Designing a minibinder against the sulfur carrier protein ThiS

The target is ThiS from Verrucomicrobiota, a small sulfur carrier protein of thiamine biosynthesis. The binding site spans exposed strands, neighbouring loops and short helices, and the C-terminal tail. All structures and outcomes here come from computed predictions of the interface, not from measured affinities.

Target sequence: MRPPVIPHPTSAFPPIPAPATLPRVETPSTPTTIQANGQSIPVTFPCTLEAFLQARHLPPRSVVVEHNGQAVAPSEFHARPLAPGDRLEIVRIVAGG

Starting binder, 80 residues: PSLAERVDASFRRRGRELAEVPGASAEAFRALDRARRRFERSGRNPWRGLVELNRLNQFLRSQGIVLDDDAAELYESELQ

This is the structural model for those sequences.
Amino acid sequence: MRPPVIPHPTSAFPPIPAPATLPRVETPSTPTTIQANGQSIPVTFPCTLEAFLQARHLPPRSVVVEHNGQAVAPSEFHARPLAPGDRLEIVRIVAGG
Amino acid sequence: PSLAERVDASFRRRGRELAEVPGASAEAFRALDRARRRFERSGRNPWRGLVELNRLNQFLRSQGIVLDDDAAELYESELQ
């Protein structure tokens, strides 16, 4: 049996591209983050919920989202702003059998 | 029927189907009851209901229980 690429609730988020540039340490900006499914994710603000999902290759039509404890209608994703320190719980739609 | 009414019907159907599963644990029934209560406490917010239906389905699958579930269909219908 070949092991799956994502064995189990590892981060569903793709790896951040490695710097293709020189090994020198870049001048850090203070990264601002959100919590997504218990994982801290750096985000460049302003950022909408829809943009966040698309950047993570999560089709917005495939997930239900809870933002700071509040369930968000998919029609609101495009206009729902994220703020530093926000908490997201992203639940994939699981078709029944 | 409204999305909230369809979510409620889905919880009712899920309860009836679970009752027909031989050996369904008390934990499975408690998970169903908790999910339904969260939906009701939210003022029957249909998106809360869909979150809870999907979490419940994932939990039941982890327990080896596979039920016929229309949460994905409900969600897709509201995206159209």

The binder meets the target through its third and fourth helices. Each design is built from and compared with the current lead, initially this starting sequence. Mutations always refer to the binder.

Q: Can W47L+R55Y+R61M be regarded as beneficial for engaging the target? In binder helix 3, Trp47 rests on target Ala71, Ala73 and Pro74, Arg55 salt-bridges target Glu66 and touches target Val91, and Arg61 lies against target Val94.

A: No, it is predicted to be detrimental. No reliable binding arrangement emerges. Losing an aromatic surface or a charge pair could matter, but the mutations cannot be judged separately.

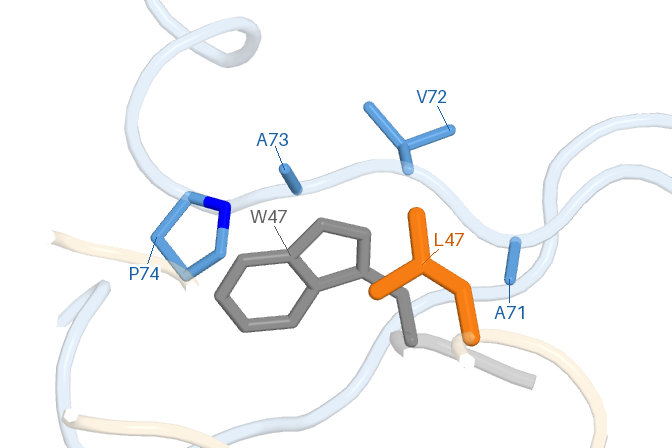
W47L near target Ala71, Ala73 and Pro74, with the old side chain gray, the new one orange and target residues blue. Only one of the repeated predictions is pictured each time, with dashes for its possible hydrogen bonds; the discussion ignores those that don't recur across predictions.

Q: Would R14N make the binder better? Arg14, in binder helix 1, has no consistent target contact.

A: Probably not; the prediction looks worse. The binder's placement becomes uncertain, which direct contacts do not explain.

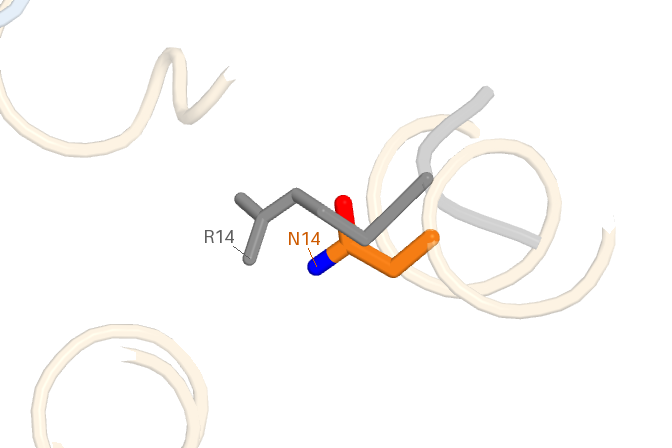
R14N, with no target residue near enough to draw.

Q: What would you expect from R14N+R48Q? Binder Arg14 lacks a steady partner, while Arg48, in helix 3, salt-bridges target Glu66.

A: Expect stronger binding, probably; this becomes the current lead. Binder Gln48 hydrogen-bonds to target Glu66 and the backbone of target Ala71, also resting against that alanine. Binder Asn14 still has no partner. Since R14N alone fared worse, the gain points to R48Q, perhaps because a shorter amide suits both the acid and the nearby backbone.

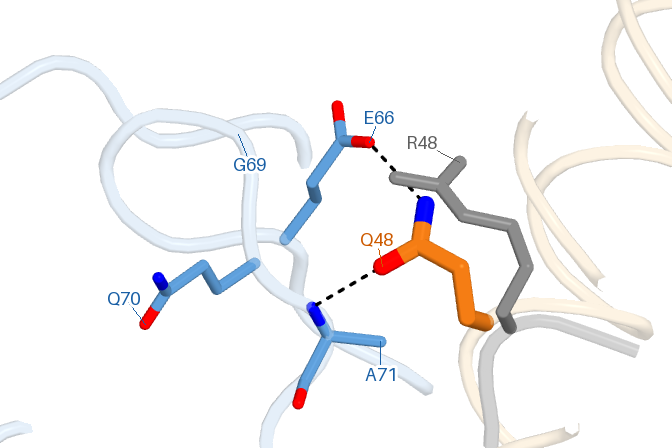
R48Q beside target Glu66, Gln70 and Ala71.

Q: How does Q48L+Y75E compare with the current lead? Binder Gln48 bonds to target Glu66 and Ala71. Binder Tyr75, in helix 4, hydrogen-bonds to the backbone of target Arg61 and Val63 and lies against target Ser62, Val64 and Ile93.

A: It is predicted to underperform by a wide margin. The complex cannot be modelled with confidence. Leucine cannot replace the amide's hydrogen bonds, and glutamate brings charge to a largely nonpolar patch; either could be responsible.

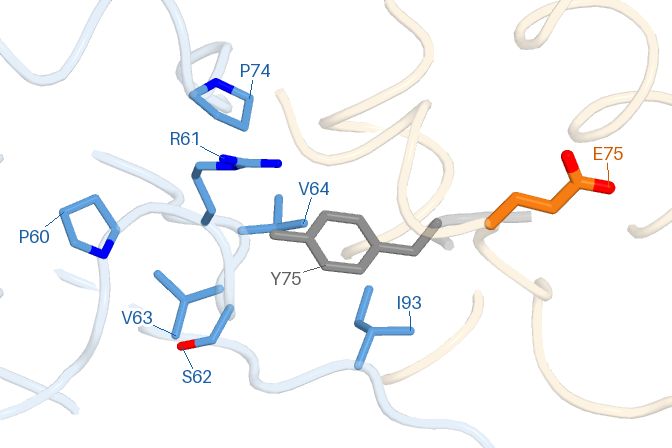
Y75E laid onto the earlier design's pose, among target Arg61, Val63, Val64 and Ile93.

Q: Can N54F be considered beneficial? Asn54, in binder helix 3, touches target Val91.

A: No, it is computed to be detrimental. Binder Phe54 reaches target Val64 and Ile93, but binder Trp47 loses target Val64 and binder Tyr75 loses target Ser62. The new hydrophobic contact may not repay those adjustments in this setting.

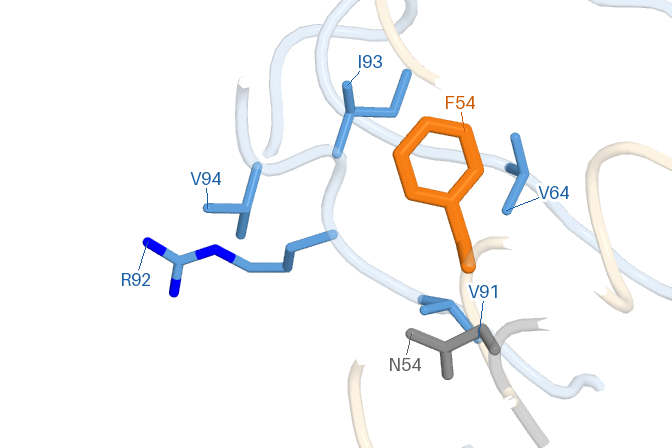
N54F near target Val64, Val91 and Ile93.

Q: Would W47Y+L79A improve the binder? Its Trp47 covers target Val64, Ala73 and Pro74, and its Leu79, in helix 4, leans on target Arg61.

A: Probably not; it looks worse in the model. Binder Tyr47 keeps target Ala73 and Pro74 but misses Val64, and binder Ala79 makes no lasting contact. Both side chains shrink, so the likely cost is less buried surface.

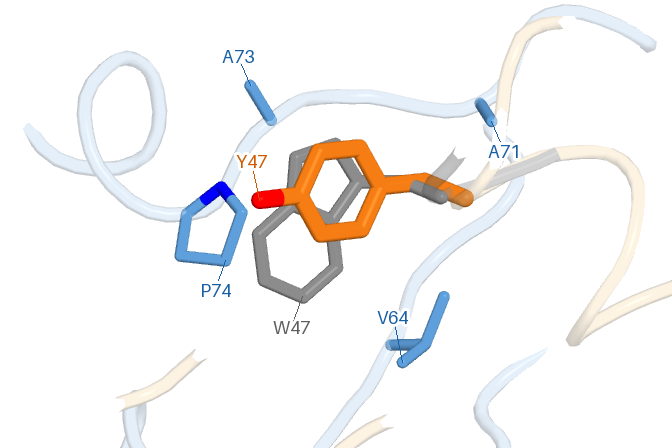
W47Y beside target Val64, Ala73 and Pro74.

Q: What should happen with E52Q+L79F? Glu52, in binder helix 3, sits near the similarly charged target Glu66, and binder Leu79 touches target Arg61.

A: Expect much weaker binding. No dependable pose is found. Any relief of charge repulsion is apparently outweighed, perhaps by crowding from phenylalanine or by losing some other role of the glutamate.

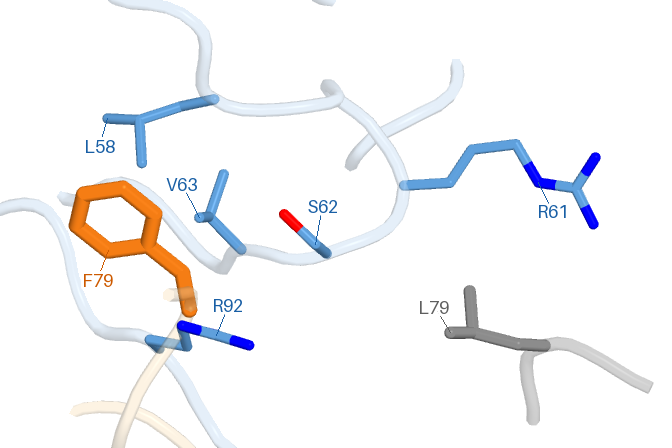
L79F laid onto the earlier design's pose, near target Arg61, Ser62 and Arg92.

Q: How does V51R fare against the current lead? Val51, in binder helix 3, nestles among target Val64, Glu66 and Val91.

A: It is predicted to fall far short. The binder finds no clear placement. Although arginine could in principle pair with target Glu66, a long charged chain probably cannot fit this snug, mostly hydrophobic spot.

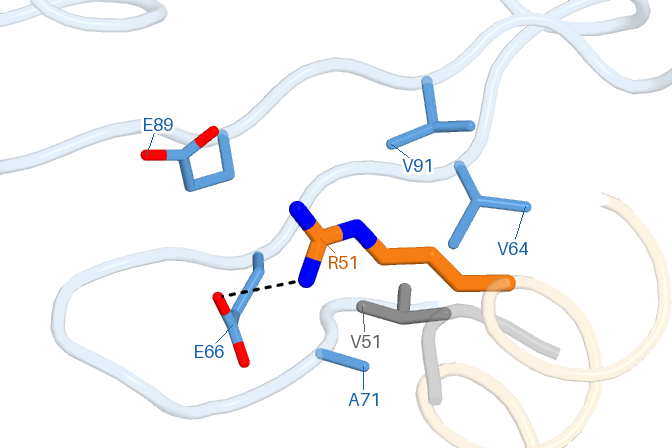
V51R among target Val64, Glu66, Glu89 and Val91.

Q: Can L50K+A71S+Y75R be regarded as helpful? Binder Leu50 (helix 3) and Ala71 (helix 4) only graze target Ile93, while binder Tyr75 bonds to the target backbone and covers target Val64 and Ile93.

A: No, it is predicted to be highly detrimental. No trustworthy complex results. Replacing the well-connected tyrosine is a plausible cause, though new charge at binder position 50 could also hurt, and no mutation is isolated.

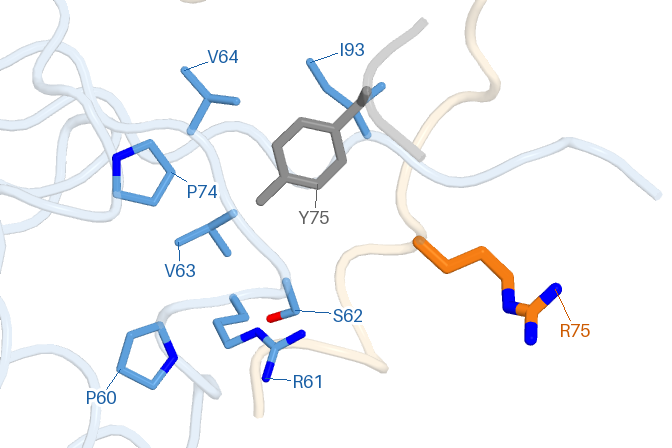
Y75R laid onto the earlier design's pose, among target Arg61, Val64, Pro74 and Ile93.

Q: Would N54F+Q58N+D69G make the binder better? Its Asn54 touches target Val91, while its Gln58 (helix 3) and Asp69 (a loop) have no regular target partners.

A: Probably, yes; the prediction improves, and this becomes the current lead. The pose shifts. Binder Phe54 meets target Val64 and Ile93, binder Asn58 hydrogen-bonds to the backbone of target Arg92, and binder Gly69 brushes target Gly96 and Gly97. Binder Arg61 and Ala71 gain hydrogen bonds to the target backbone at Ala95 and Gly97, respectively. N54F alone was unfavorable, so one or both companions may permit a fit that accommodates the ring and engages the tail.

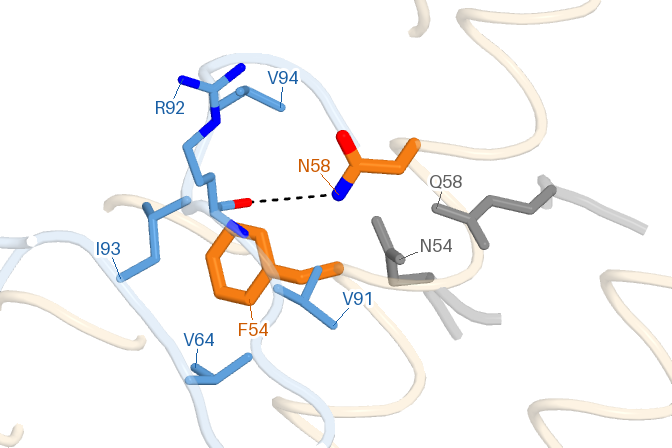
N54F+Q58N beside target Val64, Arg92 and Ile93.

Q: What would you expect from L50F? Binder Leu50 now makes only glancing contact with target Val64.

A: Expect much stronger binding, probably; this becomes the current lead. Binder Phe50 still only skims target Val64, while binder Asn57 gains contact with target Val94. These contacts hardly explain so large a gain; the ring may improve the binder's internal packing.

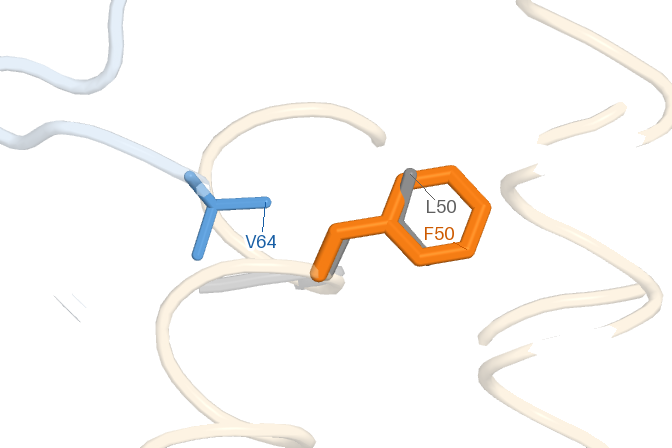
L50F near target Val64.

Q: How does V66E measure up to the current lead? Val66 lies in a binder loop without steady target contact.

A: It probably matches it in predicted binding, and is not kept. The new glutamate also has no partner. Binder Ala71 and Ala72 gain contacts with the target's tail while binder Asn57 loses its packing against target Val94, changes that may cancel.

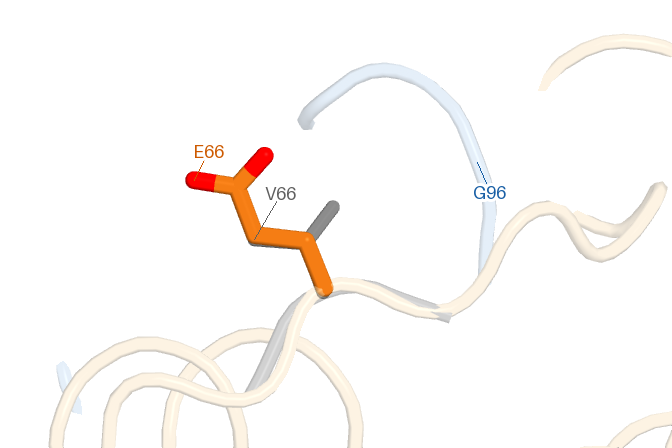
V66E near target Gly96.

Q: Can Q48I+N58R be counted as beneficial? Binder Gln48 hydrogen-bonds to target Glu66 and Ala71, and binder Asn58 to the backbone of target Arg92.

A: No, it is predicted to be strongly detrimental. Binder Ile48 merely rests on target Ala71, and binder Arg58 scarcely reaches target Ile90 and Val91. Both positions lose their hydrogen bonding, the likely cause, though their shares are unknown.

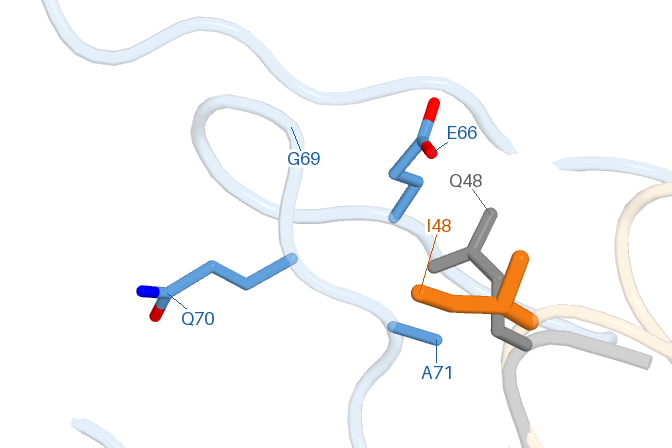
Q48I beside target Glu66, Gln70 and Ala71.

Q: Would N57K+R61A+D70S give a better binder? Its Asn57, in helix 3, hydrogen-bonds to the backbone of target Val94 and Ala95. Its Arg61 contacts the same residues, and its loop residue Asp70 grazes target Gly97.

A: Probably not; the computed result is worse. Binder Lys57 touches target Val94 without the hydrogen bonds, and binder Ala61 and Ser70 make no stable contact. A looser hold on the tail is the likely explanation.

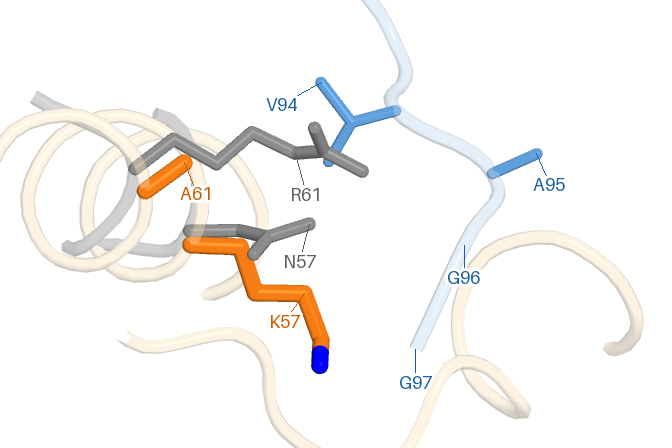
N57K+R61A along target Val94, Ala95, Gly96 and Gly97.

Q: What should follow from E52D+V66I? Binder Glu52 remains close to target Glu66, and binder Val66 has no target partner.

A: Expect roughly unchanged binding; the current lead stays. Binder Asp52 keeps a negative charge near target Glu66, and binder Ile66 remains unengaged. These conservative swaps seem tolerated, although binder Gln48 loses its bond to the target backbone.

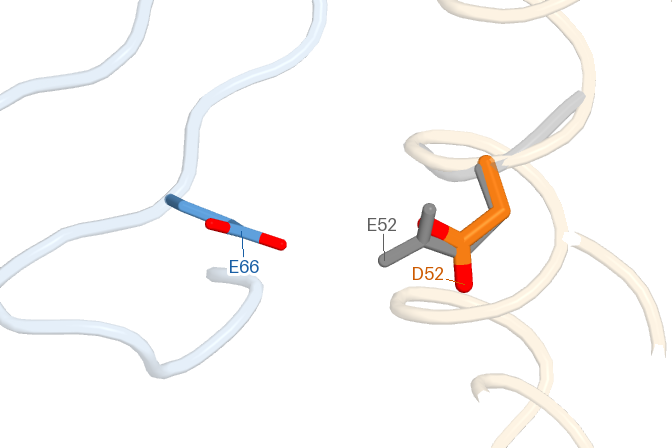
E52D near target Glu66.

Q: How does F54K compare with the current lead? Binder Phe54 lies across target Val64 and Ile93.

A: It is predicted to underperform badly. No convincing pose remains. Lysine removes the ring and brings charge against nonpolar side chains, where shedding its surrounding water is probably costly.

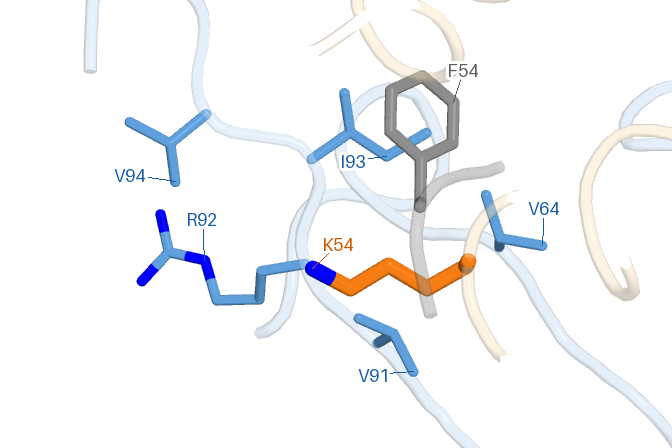
F54K near target Val64, Val91 and Ile93.

Q: Can E52V+V66I be regarded as beneficial? Binder Glu52 neighbours the acidic target Glu66, while binder Val66 makes no consistent contact.

A: No, it is predicted to be very detrimental. Neither new side chain engages the target. Binder Arg38 gains a salt bridge to target Glu66, but binder Val51 and Asn57 lose some packing. V66I was tolerated alongside E52D, which implicates E52V. The acid may help organize the binder's own charges, or valine may suit this helix position poorly.

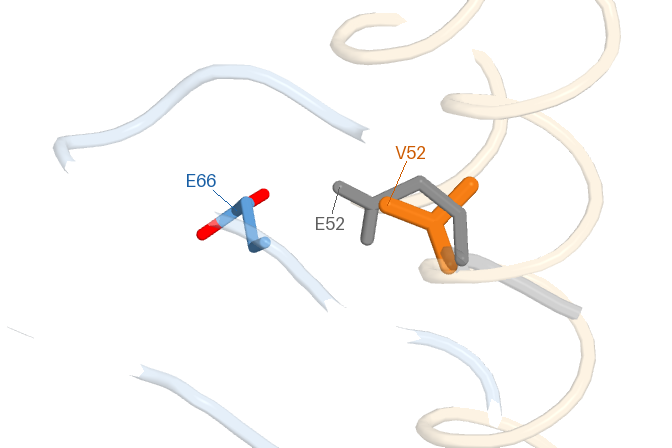
E52V near target Glu66.

The best design overall carries R14N+R48Q+L50F+N54F+Q58N+D69G. It is predicted to bind far better than the starting binder, with a confidently modelled interface.

Final sequence: PSLAERVDASFRRNGRELAEVPGASAEAFRALDRARRRFERSGRNPWQGFVELFRLNNFLRSQGIVLDGDAAELYESELQ

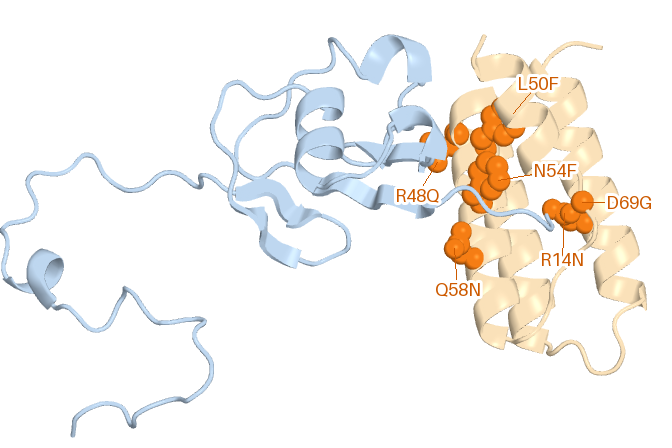
The final complex, with the target pale blue, the binder pale orange and side chains that differ from the start as orange spheres.

The predictions favor a hydrophobic centre over target Val64 and Ile93, built from the binder's compact Val51 and aromatic Phe54 and Tyr75. Large side chains at binder positions 47 and 79, tryptophan and leucine here, extend that cover toward target Ala73, Pro74 and Arg61. Binder Phe50 helps greatly despite little direct contact, whereas N54F helps only in company with Q58N+D69G.

Around that centre, they favor hydrogen-bonding amides: binder Gln48 for target Glu66 and Ala71, and binder Asn57 and Asn58 for the target backbone at Arg92, Val94 and Ala95. Binder Arg55 pairs with target Glu66, while binder Arg61 and the backbone of binder Ala71 hold the tail.

The predictions argue against positive charge at binder positions 51 and 54. Combined mutations also suggest avoiding charge at binder position 75 and replacement of those amides. At binder position 52 they favor keeping an acid, even with a like charge nearby on the target.